# A nanobody against restriction endonuclease subunit S

The surface that this nanobody covers on restriction endonuclease subunit S of *Mycoplasmoides pneumoniae* is built mostly from loops. It offers a nonpolar patch of tryptophan, alanine, proline and isoleucine side chains, along with serines and asparagines that can form hydrogen bonds.

Target sequence: MKDICEASHGREINTKYLRENQGIYPVYSSATSNEGEMGRIKTYDFDGEYVTWTTRWSYAGSIYYRNGKFSASSNCGILKVLNKEINPKFLAYALKKEAKKFVNTTSAIPILRTQKVVEIPIDFPP

Starting nanobody: QLQLVESGGGLVQAGGSLRLSCTASGFPKYMGWFRQGPGKEREFVASIDWDDGDTYYADSVKGRFTISRDNAKNTLYLQMNSLKSEDTAVYYCATFPLDDDDDDDDLIPAYWGKGTRVTVSS

Computed backbone of the complex, before any changes:
Amino acid sequence: MKDICEASHGREINTKYLRENQGIYPVYSSATSNEGEMGRIKTYDFDGEYVTWTTRWSYAGSIYYRNGKFSASSNCGILKVLNKEINPKFLAYALKKEAKKFVNTTSAIPILRTQKVVEIPIDFPP
Amino acid sequence: QLQLVESGGGLVQAGGSLRLSCTASGFPKYMGWFRQGPGKEREFVASIDWDDGDTYYADSVKGRFTISRDNAKNTLYLQMNSLKSEDTAVYYCATFPLDDDDDDDDLIPAYWGKGTRVTVSS
């Protein structure tokens, strides 16, 4: 995974910010509904094809394919596929099968950290 | 600067309900409840993301306890229903560090309240 993706996480975006900056671009976080979308704001930090994962809480390890303009909170990790031969939609599908197995649940808050997600073994079909 | 004050403990009969409160002087990102029963180590009960309301519960309290918060009052709650004698403990409100980059220590509580005692009689 490290050789094929660039991994990062979002920035702090809280509910006060959402109320003060309402707009049309989704903000993804750890929400249990609406595929992780916590709200919409006037700006976007990302534009294009990405795979996102929920980093914390009960839905840590949830995987989504994203294509468009969006932002992410610190509860949302972002994978940019760098290898042109790898389909981002397929990566999202493959990760959905494996990511939950790598969530750390031994603490008071379930978490799947960036360092762990890039180490998940994925079998790409020919 | 960050101060945590618990209240709401007391004596209650098994099967009963009790609501604990914790007042904080700020808006910490992650907060939780822990407890220490007689002769036992302190154990995790429930946690919450103060901003978006995401929660997590220990298996022993799932379905009986509800953690919640009131942003206007800077108050954390623990609603305890269907209480059992095993729930007898001193209950502590706690905060976690705000730095959540790749540091496993971020999820160890940094500040604790003094605790409130809950006694469940049969």

All structures and binding outcomes here are computational estimates, and none has been measured. Residues are numbered sequentially along each chain, not by an antibody scheme, and belong to the binder unless identified as the target's.

In the starting design, Y30, S47, D49, D54 and Y56 gather around target W57, while F44, Y56 and F96 meet target A108. Each variant is made from the best design so far and compared with it.

## The second binding loop and target N75

With D52->E in the second binding loop, CDR2, predicted binding is much stronger. The aspartate hydrogen-bonds to target S30, whereas the glutamate bonds to target S29 and N75 and rests against target M38. The charge is unchanged, so extra reach probably explains the gain, which comes despite a lost hydrogen bond from Y30 to target R56. E52 is carried forward.

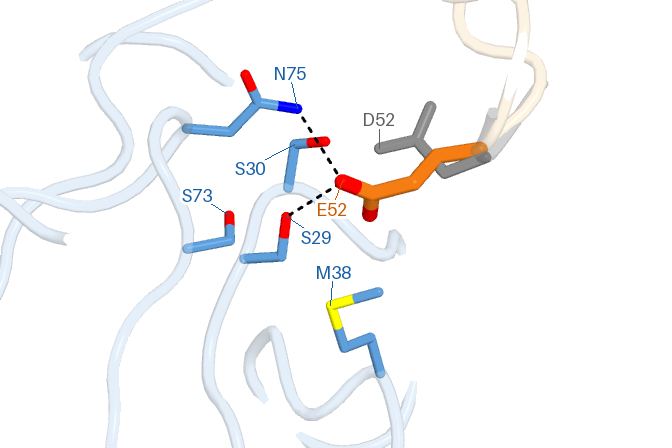
D52->E, with the old side chain in gray, the new one in orange, and target S29, S30, M38 and N75 in blue. The close-ups each come from a single predicted structure, whose polar contacts are dashed; the text counts only contacts that most of the models share.

Pairing D49->E in CDR2 with L107->V in the third loop, CDR3, is computed to be unfavorable. E49 stays against target W57 but loses the hydrogen bond to target N75, as does Y30. V107, like the leucine, touches target I109. The losses suggest that extra length fits poorly at position 49, although the pair does not isolate it. Neither replacement is kept.

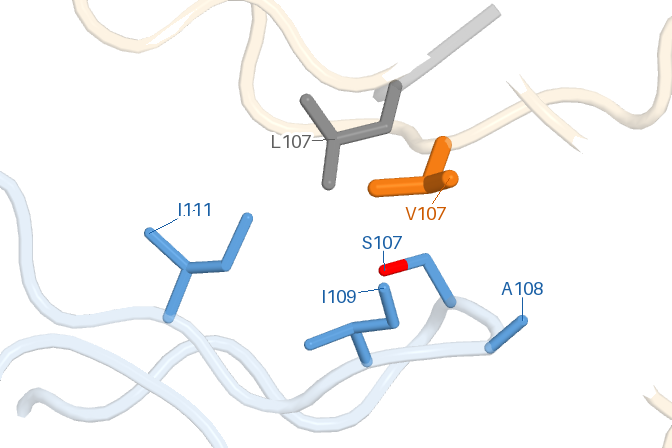
L107->V beside target S107, A108, I109 and I111.

D49->Y alone weakens predicted binding, so D49 stays. Again position 49 and Y30 lose their bonds to target N75, and Y56 leaves target W57. New salt bridges, from K29 to target E12 and from D104 to target R113, do not compensate. This site appears to suit a short hydrogen-bond acceptor.

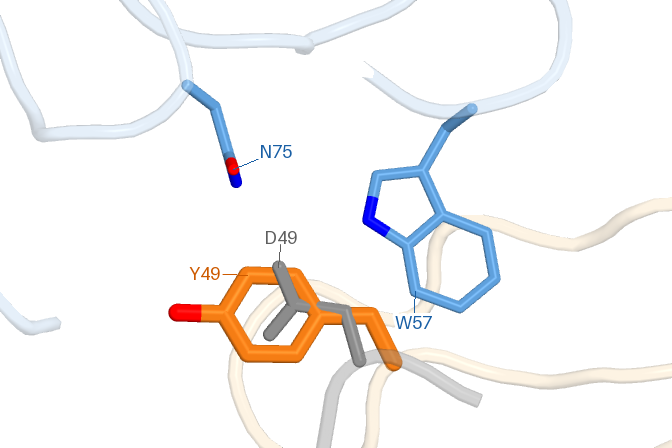
D49->Y beside target W57 and N75.

When K29->R in the first loop accompanies the reversal E52->D, predicted binding is much weaker, and both are discarded. K29 only grazes the target, while E52 bonds to target S29 and N75, making the shortened acid a plausible cause. The variant cannot be placed reliably on the target, so its contacts are unknown.

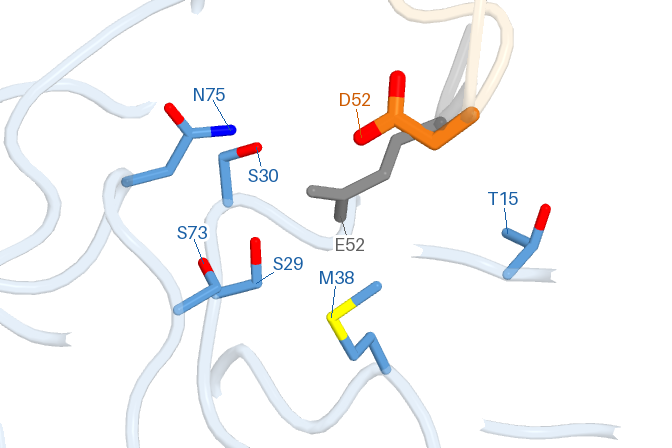
E52->D with target S29, S30, M38 and N75.

The CDR2 combination I48->V, E52->Y and D54->I is computed to be strongly unfavorable and is dropped. I48 makes little contact, but the two acids supply hydrogen bonds to target S29, S30 and N75. Bulkier, less polar groups may suit this patch poorly, though there is no dependable model of the complex to check.

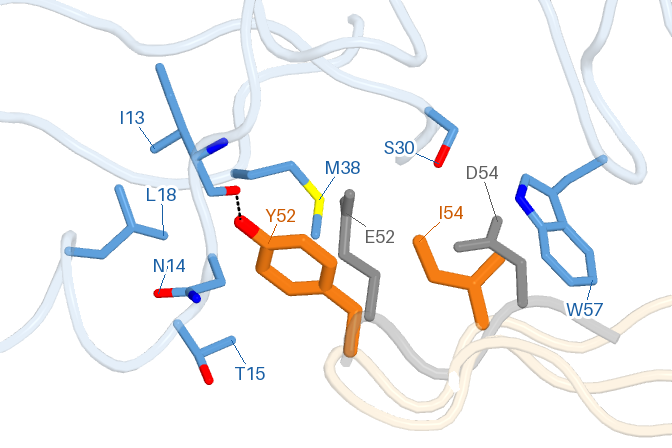
E52->Y and D54->I with target T15, S30, M38 and W57.

## The acidic third loop and its partners

L98->D with D99->S leaves predicted binding about the same. L98 lies against target E12 and D99 brushes target R56, while neither new residue holds a steady contact. Hydrogen bonds from D49 and Y56 also disappear, so the contacts do not explain the lack of a penalty. The pair is not adopted.

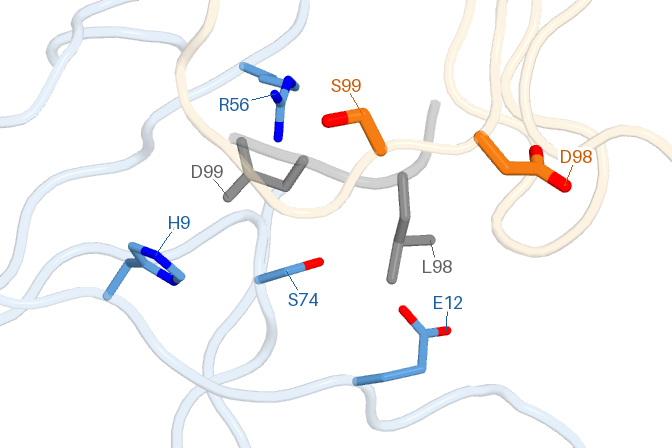
L98->D and D99->S near target H9, E12, R56 and S74.

Combining E52->D with D99->S gives weaker predicted binding, and neither is retained. Position 99 remains marginal, but D52 hardly reaches target S30 and N75, and both Y30 and D49 lose their bonds to target N75. Glutamate at 52 may therefore help organize a shared network around that asparagine.

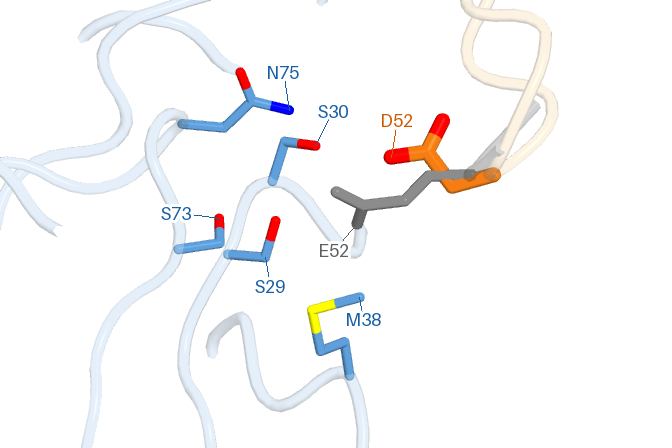
E52->D near target S29, S30, M38 and N75.

L98->D together with L107->V is computed to be favorable. D98 gains a hydrogen bond to target S74, despite lying near the like charge of target E12. V107 keeps the contact with target I109, adds target I111, and bonds through its backbone to target S107. D100 and D106 also gain bonds to target T114 and R113, respectively, suggesting that the loop settles differently. Neither replacement is tested alone, and both enter the best design so far.

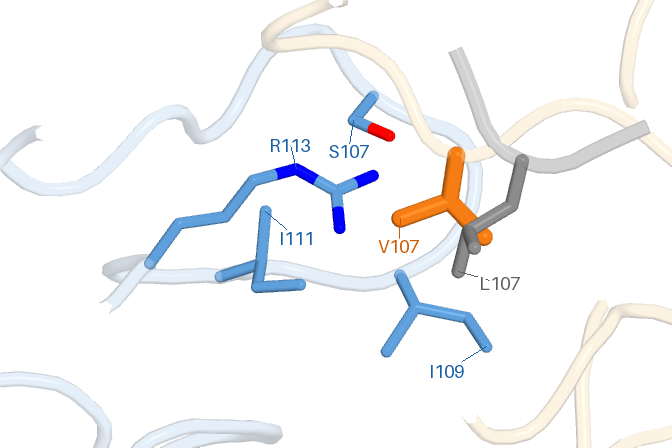
L107->V among target S107, I109, I111 and R113.

For K29->L, D54->H and F96->L together, predicted binding is essentially unchanged, and the set is not kept. L29 has no steady partner. H54 preserves the aspartate's contacts with target S30 and W57, and L96 covers target A108 and I109 as phenylalanine does. Elsewhere, D98 trades its bond to target S74 for a backbone bond to target R56, and D49 releases target N75. Gains and losses may roughly cancel.

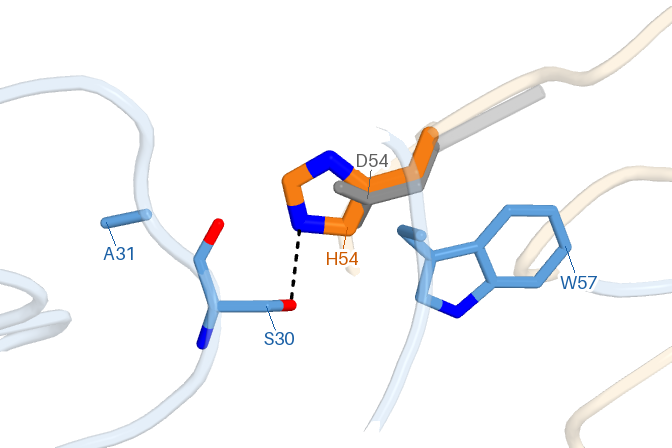
D54->H beside target S30, A31 and W57.

## The target segment from N104 to Q115

Predicted binding becomes much weaker with D51->E, D100->F and D105->N, so all are discarded. E51 loses the aspartate's hydrogen bonds to target T15. F100 lies against target R56 and I109, giving up the bonds that D100 makes to target T114, which a phenyl ring cannot form. N105 no longer holds target N104. Any of these polar losses could contribute.

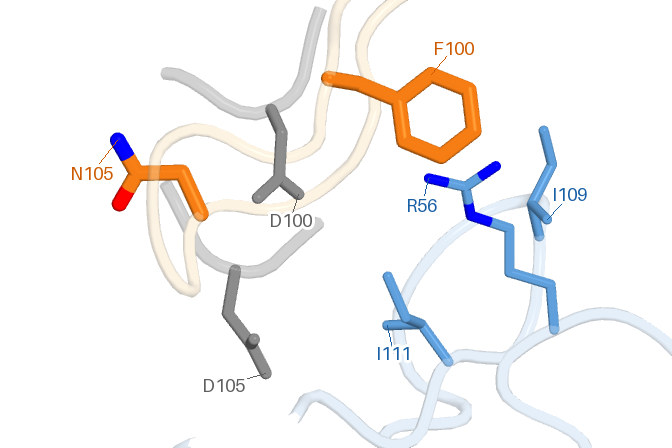
D100->F and D105->N, with the old binder laid onto the new pose, near target R56, I109 and I111.

The variant carrying K29->E, D106->V and V107->L is computed to be highly unfavorable and is set aside. E29 brings a negative charge close to target E12. V106 touches target S107 instead of bonding to target N104 and R113, and L107 retains only target I109. Repulsion and a poorer loop fit are both plausible causes.

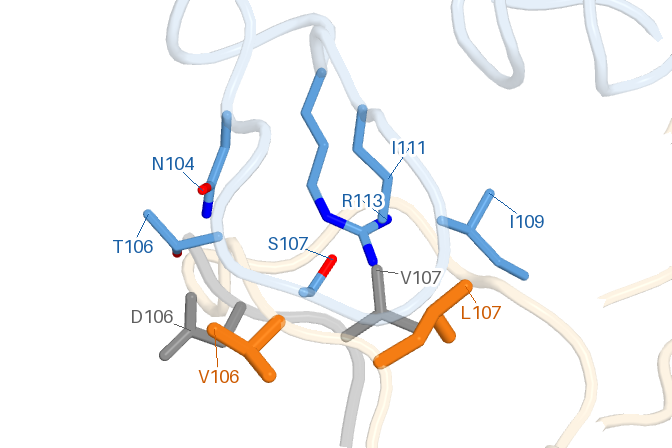
V107->L and D106->V near target N104, S107, I109 and R113.

With D106->Q alone, predicted binding is weaker, and D106 remains. Like valine, glutamine rests against target S107 without the bonds to target N104 and R113. D100 gains a salt bridge to target R56 but lets go of target T114. Polarity alone seems insufficient at 106, where the short carboxylate may help position the loop.

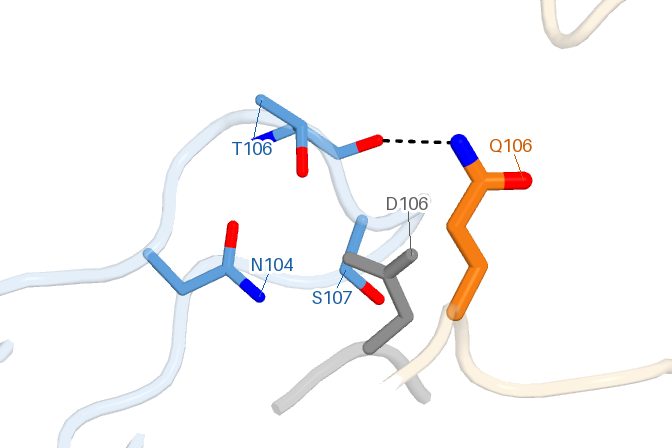
D106->Q beside target N104, T106 and S107.

F96->L by itself makes little difference to predicted binding and is not adopted. Both side chains cover target A108 and I109, suggesting that this nonpolar contact does not require an aromatic ring.

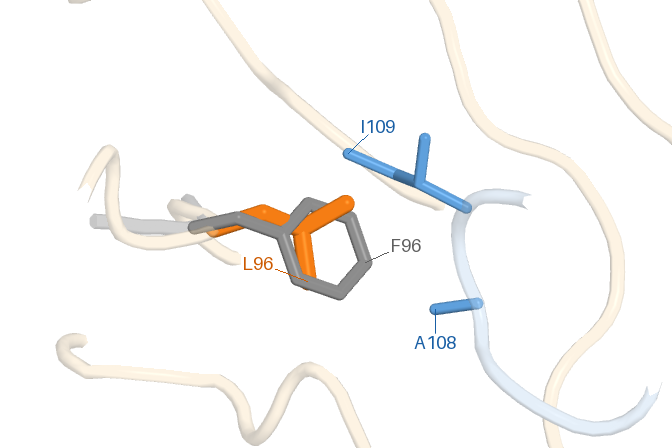
F96->L beside target A108 and I109.

## Around target S30 and W57

Making W50->M, D54->H and F96->L together strengthens predicted binding, and all three are carried forward. Neither residue at 50 contacts the target steadily. H54 lies against target S30 and W57 without the aspartate's hydrogen bond, L96 keeps the nonpolar contacts, and D98 again switches from target S74 to target R56. These contacts do not explain the gain. The earlier neutral variant containing H54 and L96 hints at an indirect role for M50, but it also differs at position 29.

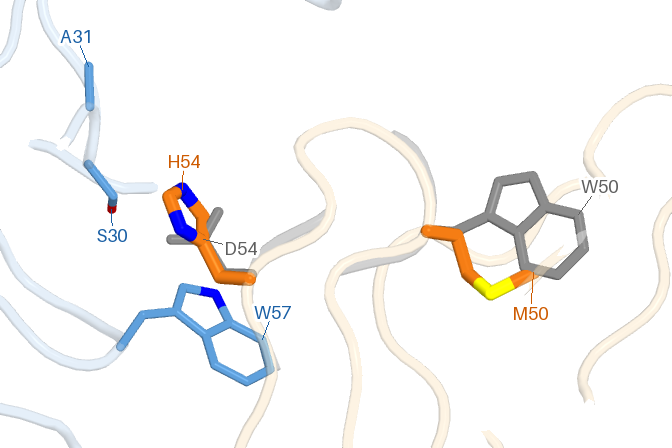
D54->H and W50->M with target S30, A31 and W57.

D49->L, H54->L and D103->N are jointly computed to be very unfavorable and are not kept. No trustworthy arrangement of the complex emerges. Leucine cannot reproduce the side-chain bond from D49 to target N75, but changes to H54 against target W57, or to D103 at target Q115, may also matter.

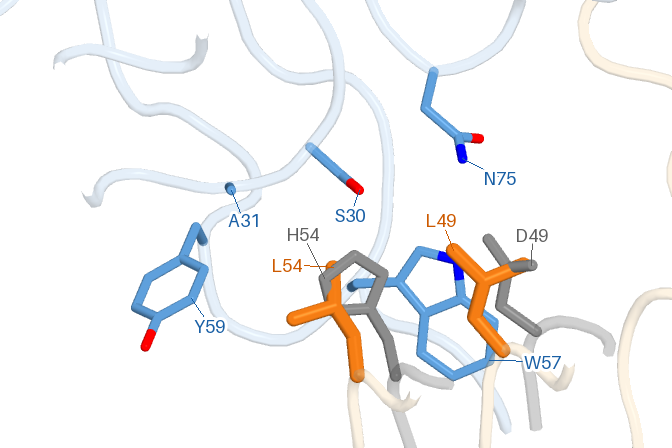
H54->L and D49->L with target S30, W57 and N75.

With K29->E, M50->W and E52->D, predicted binding is far weaker, leaving the best design so far unchanged. The variant's placement is too uncertain to assign contacts. Of the replaced residues, only E52 engages the target firmly, and its shortening is a likely contributor, given the other variants with aspartate there.

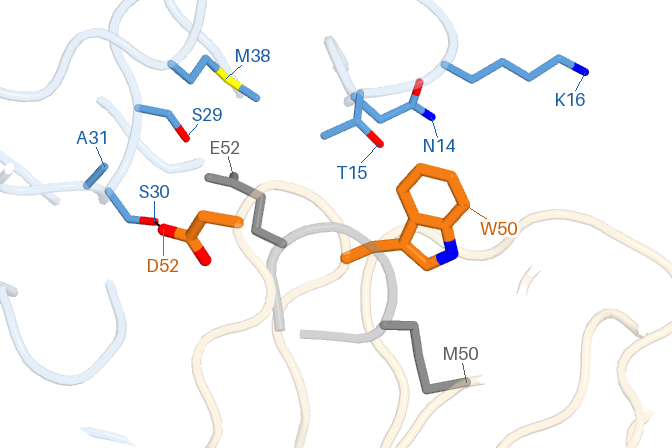
E52->D and M50->W with target T15, S29, S30 and M38.

## What the target surface wants

The best design overall carries W50->M, D52->E, D54->H, F96->L, L98->D and L107->V. Its predicted binding is much stronger than that of the starting nanobody, and its interface is modelled with confidence.

Final nanobody: QLQLVESGGGLVQAGGSLRLSCTASGFPKYMGWFRQGPGKEREFVASIDMDEGHTYYADSVKGRFTISRDNAKNTLYLQMNSLKSEDTAVYYCATLPDDDDDDDDDVIPAYWGKGTRVTVSS

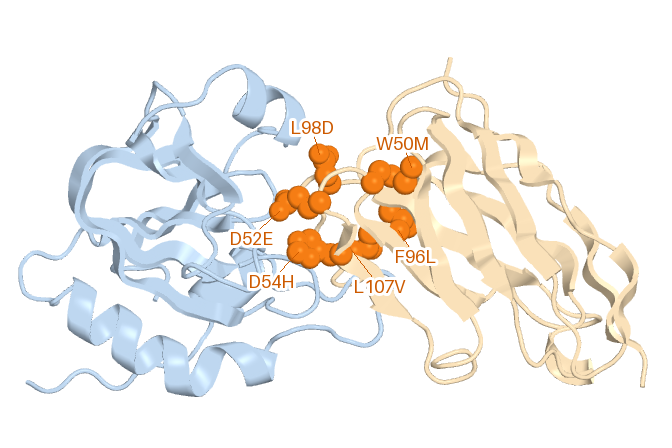
The whole final complex, with the target in pale blue, the binder in pale orange, and side chains that differ from the start as orange spheres.

The predictions favor acids of particular lengths around target N75: glutamate at 52, the only gain traced to a single replacement, and aspartate at 49. Y30 and Y56, never varied, flank target W57. Position 54 accepts aspartate or histidine, and position 96 accepts phenylalanine or leucine against target A108 and I109.

In CDR3, the predictions favor aspartate at 106, facing target N104 and R113. Support for D98 with V107, for M50 with H54 and L96, and for keeping D51, D100, D103 and D105 comes only from grouped replacements.

The computed results argue against shortening E52 or enlarging D49 or D106. More tentatively, they discourage a negative charge at 29 and nonpolar groups in place of the hydrogen-bonding acids. On this surface, a new salt bridge is not predicted to repay the disruption of well-placed hydrogen bonds.